Nanobody substitutions against a bacterial nucleotidyltransferase domain-containing protein

The site on this bacterial nucleotidyltransferase domain-containing protein posed a mixed chemical problem. A helix and neighbouring strands presented nonpolar side chains interspersed with charged and polar groups, so a binder had to cover the former without stranding the latter. All structures and binding effects here are computed estimates that only experiment could confirm.

Target sequence: MILKNLDPELINEIVQRLVNALKPEKIYLFGSHAYGQPNDDSDVDLLIVVEDTDIPNRKKADDGYHALSGLLLPAEIKVVKQAEFDKRSKWLNSIERVVSEKGKTLYVRYG

Starting nanobody sequence: QVQLQESGGGLVQPGGSLRLSCAASGTSSNIFVMGWYRQAPGKERELVASIISDDFELYAESVEGRFTISRDNVKNTLYLQMNSLKPEDTAMYYCRDFVYGSWGQGTQVTVSS

In silico complex, binder last:
Amino acid sequence: MILKNLDPELINEIVQRLVNALKPEKIYLFGSHAYGQPNDDSDVDLLIVVEDTDIPNRKKADDGYHALSGLLLPAEIKVVKQAEFDKRSKWLNSIERVVSEKGKTLYVRYG
Amino acid sequence: QVQLQESGGGLVQPGGSLRLSCAASGTSSNIFVMGWYRQAPGKERELVASIISDDFELYAESVEGRFTISRDNVKNTLYLQMNSLKPEDTAMYYCRDFVYGSWGQGTQVTVSS
């Protein structure tokens, strides 16, 4: 992948902020920055796998957006619980399957 | 704290190959984001390649297709395989750890006939 709009310094900062805010199991990059042709207007598409809890995925996503607010980064954050990710990655038409097959790994807990 | 030590530099003819190594030591083996920079005389230090994870590597356009970054997680060693070397690749090459912000001391690569 050619260095353009998403470099290692920015990637490390994104990961550190999201790990501190969400304590995730995994963070994936997907969309144009992972396997497409990104441009200056492309969102950074992030799928964040979190532990199974009763906290709604939307609340966790909001926490993720707040964690990244100072970076001036157009990001889209999707949060999914581990059990949901494991189940949906087996579906034919799910984002979780696309991410499991084509996504780029940014972070793995204990990995 | 992480200590980085580069090796593998030298003098090589145009079209030749070199493999740089960067051994990481000192603290946790959880150094995930690392890269190679280079600095030619009179120029600013520039990013050449980085490894974000085992499935995610980034390259400068000037080296894409000629250089390959890789990592041995057992040895905590980062590599840069440099093929089809050109005189403009002549520089001091530095290893960097992005997690702790550490730099190595550098290893000289000289591509000359």

Residues are numbered sequentially along each chain, not by an antibody scheme. Every substitution was made in the nanobody, and each design was built on and compared with the running best.

Design 1. Val99→Pro altered a CDR3 residue that only grazed target Asn12 and Gln16. The substitution was expected to help, and the design became the running best. Pro99 formed a backbone hydrogen bond to target Gln16, while binder Val33 settled against target Asn12. Proline restricts the backbone and may have held the loop in a suitable shape.

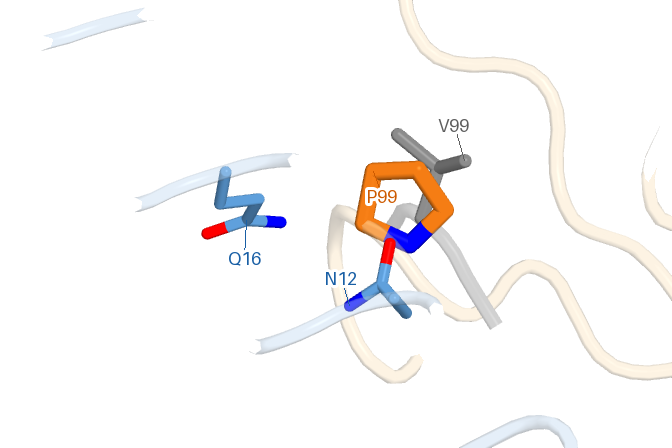
Val99→Pro near target Asn12 and Gln16, with the old side chain gray, the new one orange and target residues blue. Throughout, dashed lines are the polar contacts of just the one model drawn; some don't hold up in repeat predictions, and the text doesn't count them.

Design 2. Arg96→Pro replaced the CDR3 residue that formed a salt bridge with target Glu9. It was expected to hurt severely, and the nanobody could no longer be placed reliably on the target. Loss of the charge pair was a likely cause, although proline could also have distorted the base of the loop.

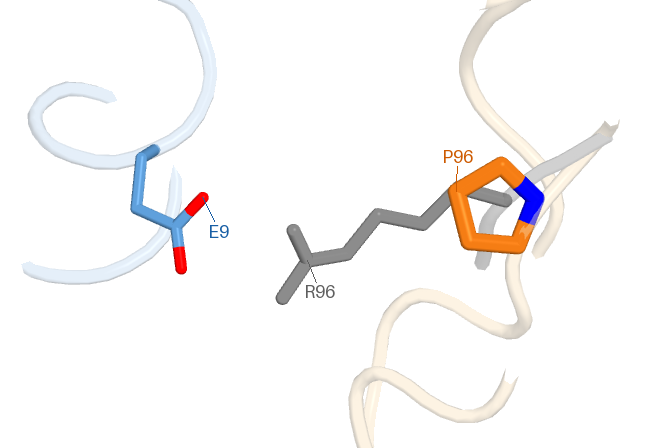
Arg96→Pro overlaid on the earlier pose, with target Glu9.

Design 3. Ser53→Lys and Glu57→Gln were combined in CDR2. Ser53 had rested against target Thr105 and hydrogen-bonded to its backbone, whereas Glu57 had no consistent partner. The pair was expected to hurt badly, and no dependable binding arrangement emerged. A long lysine may not have fitted beside the target strand, but its effect was not isolated.

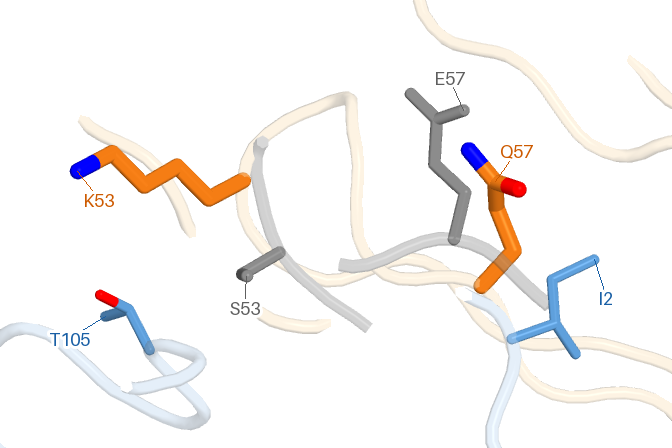
Ser53→Lys and Glu57→Gln, with target Ile2 and Thr105.

Design 4. Asp55→Trp accompanied Arg96→Asn. Asp55, in CDR2, had lain against target Thr105 and hydrogen-bonded to both its backbone and side chain, and Arg96 had paired with target Glu9. Together they were expected to hurt greatly, leaving the placement uncertain. Tryptophan is far bulkier than aspartate and asparagine cannot form a salt bridge, so either could have been responsible.

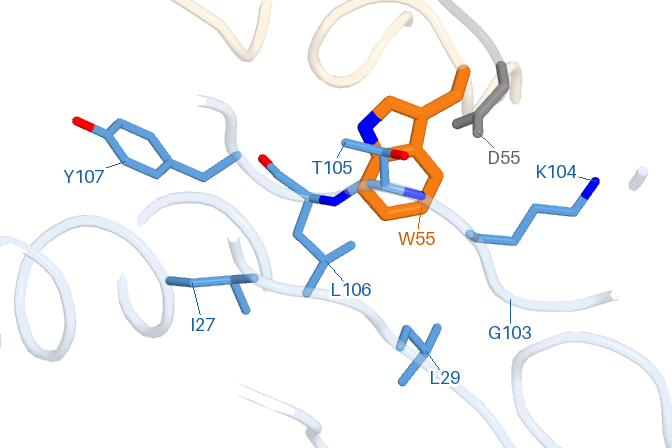
Asp55→Trp overlaid on the earlier pose, with target residues including Lys104, Thr105 and Leu106.

Design 5. Leu58→Val shortened a CDR2 side chain that, in the running best, lightly touched target Leu6, Pro8 and Ile11. This was expected to hurt. Val58 kept no consistent contact, and binder Ile52 parted from target Pro8. Valine was probably too short to reach this nonpolar patch.

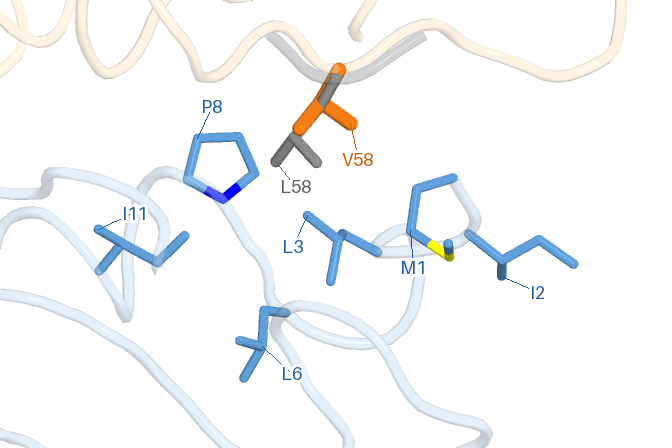
Leu58→Val, with target residues including Leu6, Pro8 and Ile11.

Design 6. Asp55→Met, on its own, exchanged a hydrogen-bonding partner of target Thr105 for a flexible, nonpolar chain. It was expected to hurt substantially, and the complex had no trustworthy arrangement. Methionine probably could not satisfy the polar groups that the carboxylate had engaged.

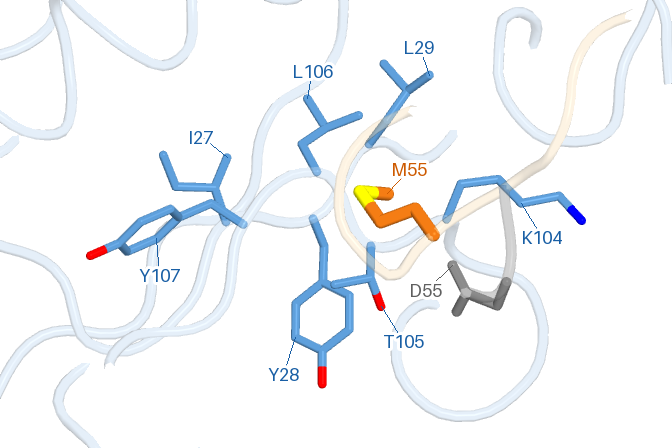
Asp55→Met overlaid on the earlier pose, with target residues including Lys104, Thr105 and Leu106.

Design 7. Ser53→Gly and Asp55→Ser reduced both side chains that hydrogen-bonded to target Thr105. The combination was expected to hurt. Neither new residue held a stable contact, binder Ile52 left target Pro8, and binder Phe56 left target Ile11. The polar contacts may have helped seat these nonpolar neighbours.

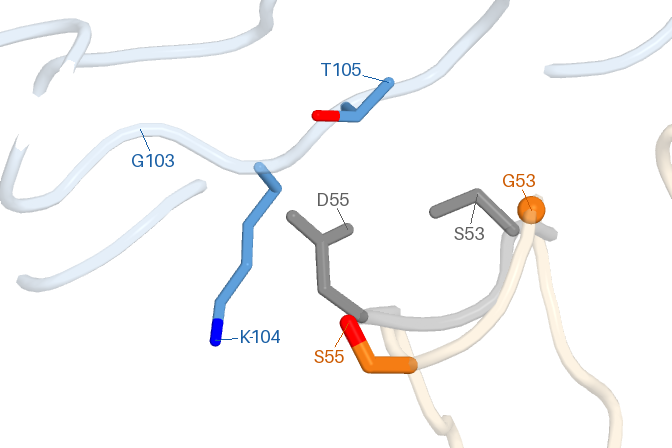
Ser53→Gly and Asp55→Ser, with target Gly103, Lys104 and Thr105.

Design 8. Phe98→Glu changed a CDR3 residue that covered target Pro8, Glu9 and Asn12 and formed a backbone hydrogen bond to Asn12. The added charge was expected to hurt. Glu98 kept the contacts with Pro8 and Asn12, including the bond, but lost Glu9, plausibly through repulsion between carboxylates. Binder Val33 and Pro99 gained packing on the helix, but Pro99 lost its bond to target Gln16 and binder Phe56 lost target Ile11.

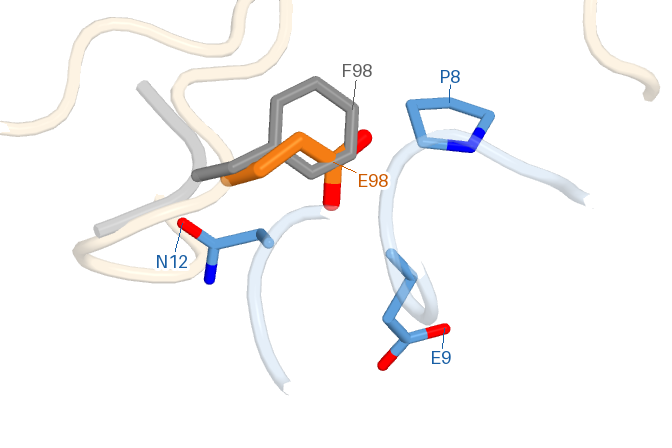
Phe98→Glu, with target Pro8, Glu9 and Asn12.

Design 9. Asp55→Ala trimmed the side chain bonded to target Thr105 to a methyl group. This was expected to hurt. The nanobody shifted, bringing Ala55 against target Lys104. Binder Phe56 traded target Ile11 and Leu106 for Leu6, and binder Val33 left target Asn12. Aspartate therefore appeared to help position the binder.

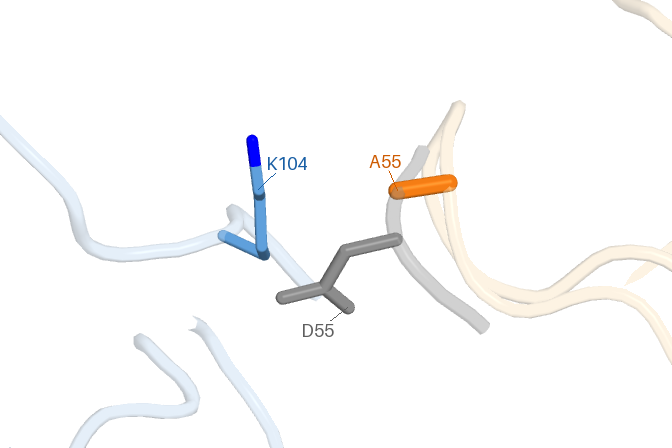
Asp55→Ala with the old binder overlaid on the new pose, beside target Lys104.

Design 10. Phe98→Tyr was paired with Pro99→Tyr. Phe98 had covered target Pro8, Glu9 and Asn12, and Pro99 had bonded to target Gln16. These substitutions were expected to hurt. Tyr98 preserved the contacts of phenylalanine, whereas Tyr99 lost the bond and merely brushed target Asn12 and Gln16. That pointed toward position 99, without excluding a cost from the hydroxyl at 98.

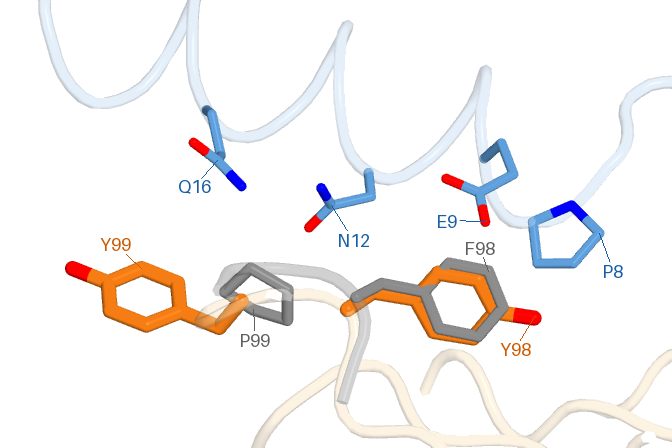
Phe98→Tyr and Pro99→Tyr, with target Pro8, Glu9, Asn12 and Gln16.

Design 11. Ser53→Gly alone removed the hydroxyl that bonded to the backbone of target Thr105. Its loss was expected to hurt. Gly53 only skimmed Thr105, binder Asp55 lost its hydrogen bonds to that residue, and binder Val33 replaced Ile52 against target Pro8. Serine probably helped organize the loop for its neighbours.

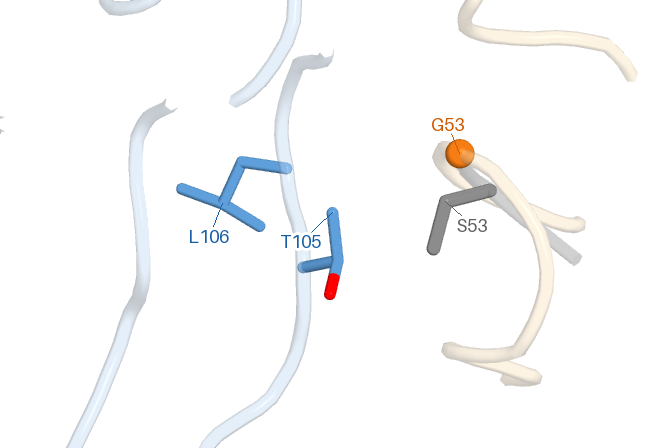
Ser53→Gly, with target Thr105 and Leu106.

Design 12. Glu57→Pro and Leu58→Lys altered a residue with no consistent partner and one in light contact with target Leu6, Pro8 and Ile11. The design was expected to hurt binding severely, and its position on the target was unresolved. Proline may have disrupted the backbone, or lysine may have brought charge to a nonpolar patch.

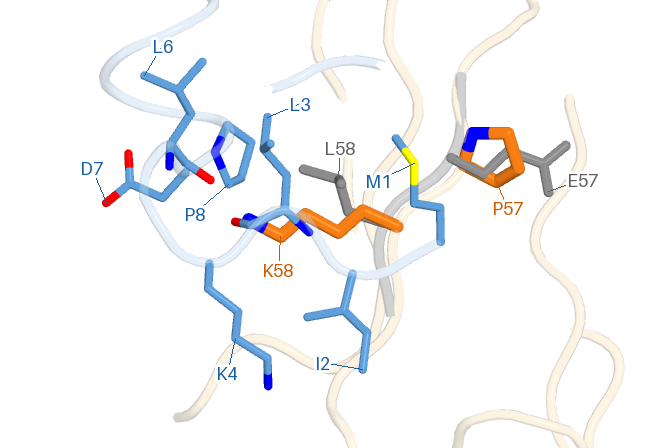
Glu57→Pro and Leu58→Lys overlaid on the earlier pose, with target residues including Leu3, Leu6 and Pro8.

Design 13. Asn30→Val replaced a CDR1 residue in marginal contact with target Tyr107. It was expected to hurt. Val30 found no lasting partner, and binder Pro99 exchanged its bond to target Gln16 for contact with Asn12. The contacts did not explain how the change reached CDR3.

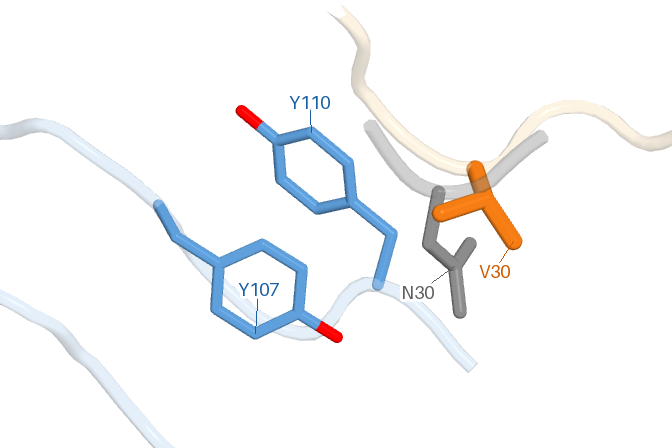
Asn30→Val, with target Tyr107 and Tyr110.

Design 14. Asp55→Leu put a nonpolar side chain of similar shape in place of the carboxylate bonded to target Thr105. The exchange was expected to hurt heavily, and no credible placement remained. With the methionine and alanine results, this suggested that the position needed polarity and tolerated nonpolar bulk particularly poorly.

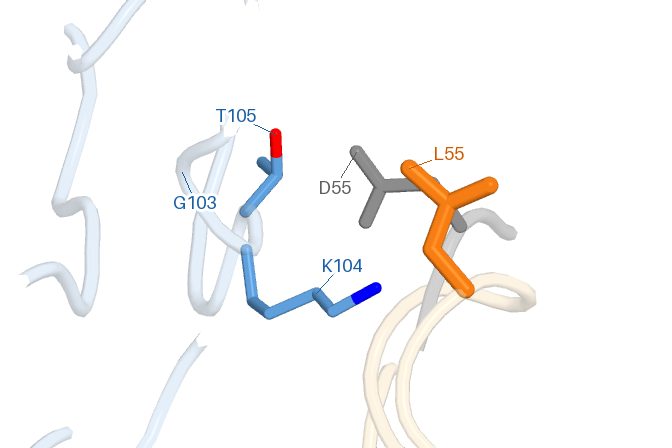
Asp55→Leu, with target Gly103, Lys104 and Thr105.

Design 15. Pro99→Glu replaced the residue whose backbone bonded to target Gln16. The substitution was expected to hurt. Glu99 made only glancing contact with target Asn12 and Gln16, and binder Phe98 lost its backbone bond to Asn12. Like valine and tyrosine, glutamate lacked the ring constraint that may have favoured the Gln16 bond.

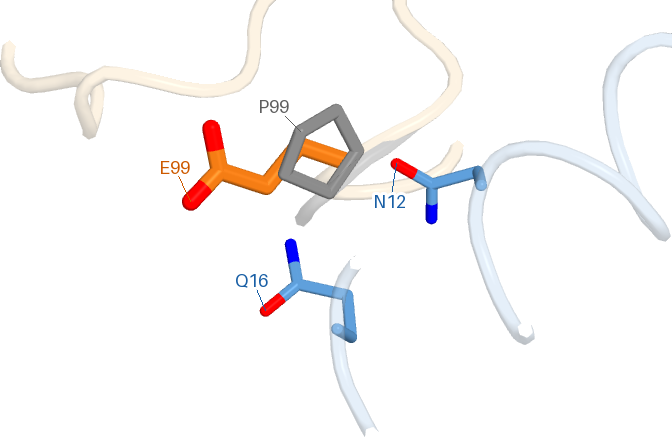
Pro99→Glu, with target Asn12 and Gln16.

Design 16. Asp54→Gly was combined with Leu58→Ile. Asp54 had no consistent partner, and Leu58 lightly touched target Leu6, Pro8 and Ile11. The pair was expected to help, and this design became the running best. Gly54 remained unengaged, and Ile58 still grazed Leu6 and Ile11. Binder Ser53 gained target Leu106 and binder Val33 replaced Ile52 against target Pro8, while Ser53 and Asp55 lost their bonds to the target Thr105 backbone. Glycine may have eased the CDR2 turn, but neither substitution was isolated, and the contacts did not clearly explain the gain.

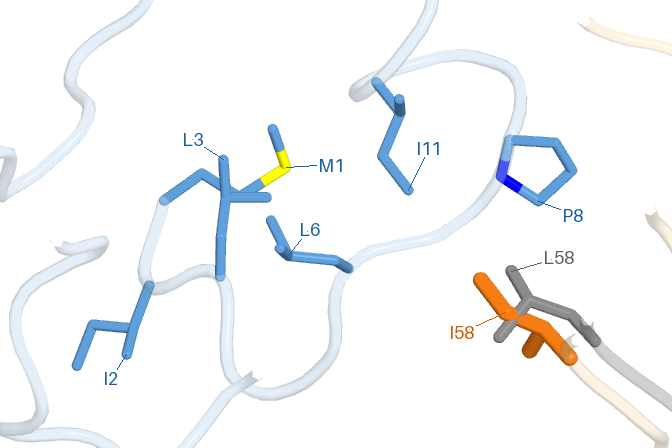
Leu58→Ile, with target residues including Leu6, Pro8 and Ile11.

Design 17. Phe98→Leu removed the aromatic ring lying over target Pro8, Glu9 and Asn12. It was expected to make little difference, and the running best kept phenylalanine. Leu98 retained those contacts and the backbone bond to Asn12. Binder Tyr37 gained a hydrogen bond to target Glu9, while binder Val33 left target Pro8. Nonpolar bulk seemed to matter more here than aromaticity.

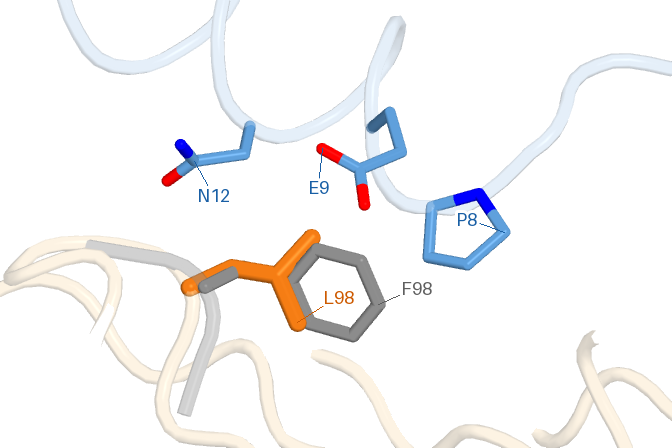
Phe98→Leu, with target Pro8, Glu9 and Asn12.

The best design overall was design 16, carrying Asp54→Gly, Leu58→Ile and Val99→Pro. Its interface was modelled with confidence, and its predicted binding was far better than that of the starting nanobody.

Final nanobody sequence: QVQLQESGGGLVQPGGSLRLSCAASGTSSNIFVMGWYRQAPGKERELVASIISGDFEIYAESVEGRFTISRDNVKNTLYLQMNSLKPEDTAMYYCRDFPYGSWGQGTQVTVSS

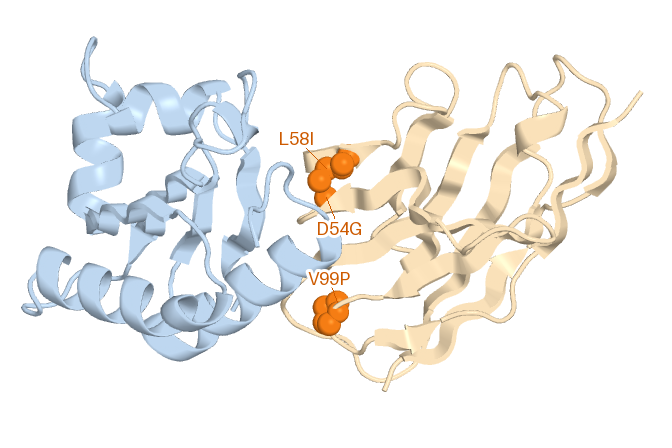
The final complex, with the target pale blue, the binder pale orange and side chains that differ from the start as orange spheres.

Along the target helix, the predictions favoured binder Arg96 opposite Glu9, a sizeable nonpolar residue (phenylalanine or leucine) at 98 over Pro8 and Asn12, and proline at 99. Binder Ile31, Val33, Leu47 and Ser50 also lay against this helix, and binder Ile52 and Phe56 covered target Ile11, Leu29, Lys104 and Leu106 between them, although none of these binder positions was varied.

Beside target Thr105, the predictions favoured the small polar residues Ser53 and Asp55, even though their bonds to the target backbone did not persist in the final design. They also favoured keeping Asn30, and leucine or isoleucine at 58, the latter tested only alongside Gly54. The substitutions they disfavoured most clearly were nonpolar residues at 55 and proline at 96, along with glycine at 53, valine at 58 and glutamate at 98 or 99.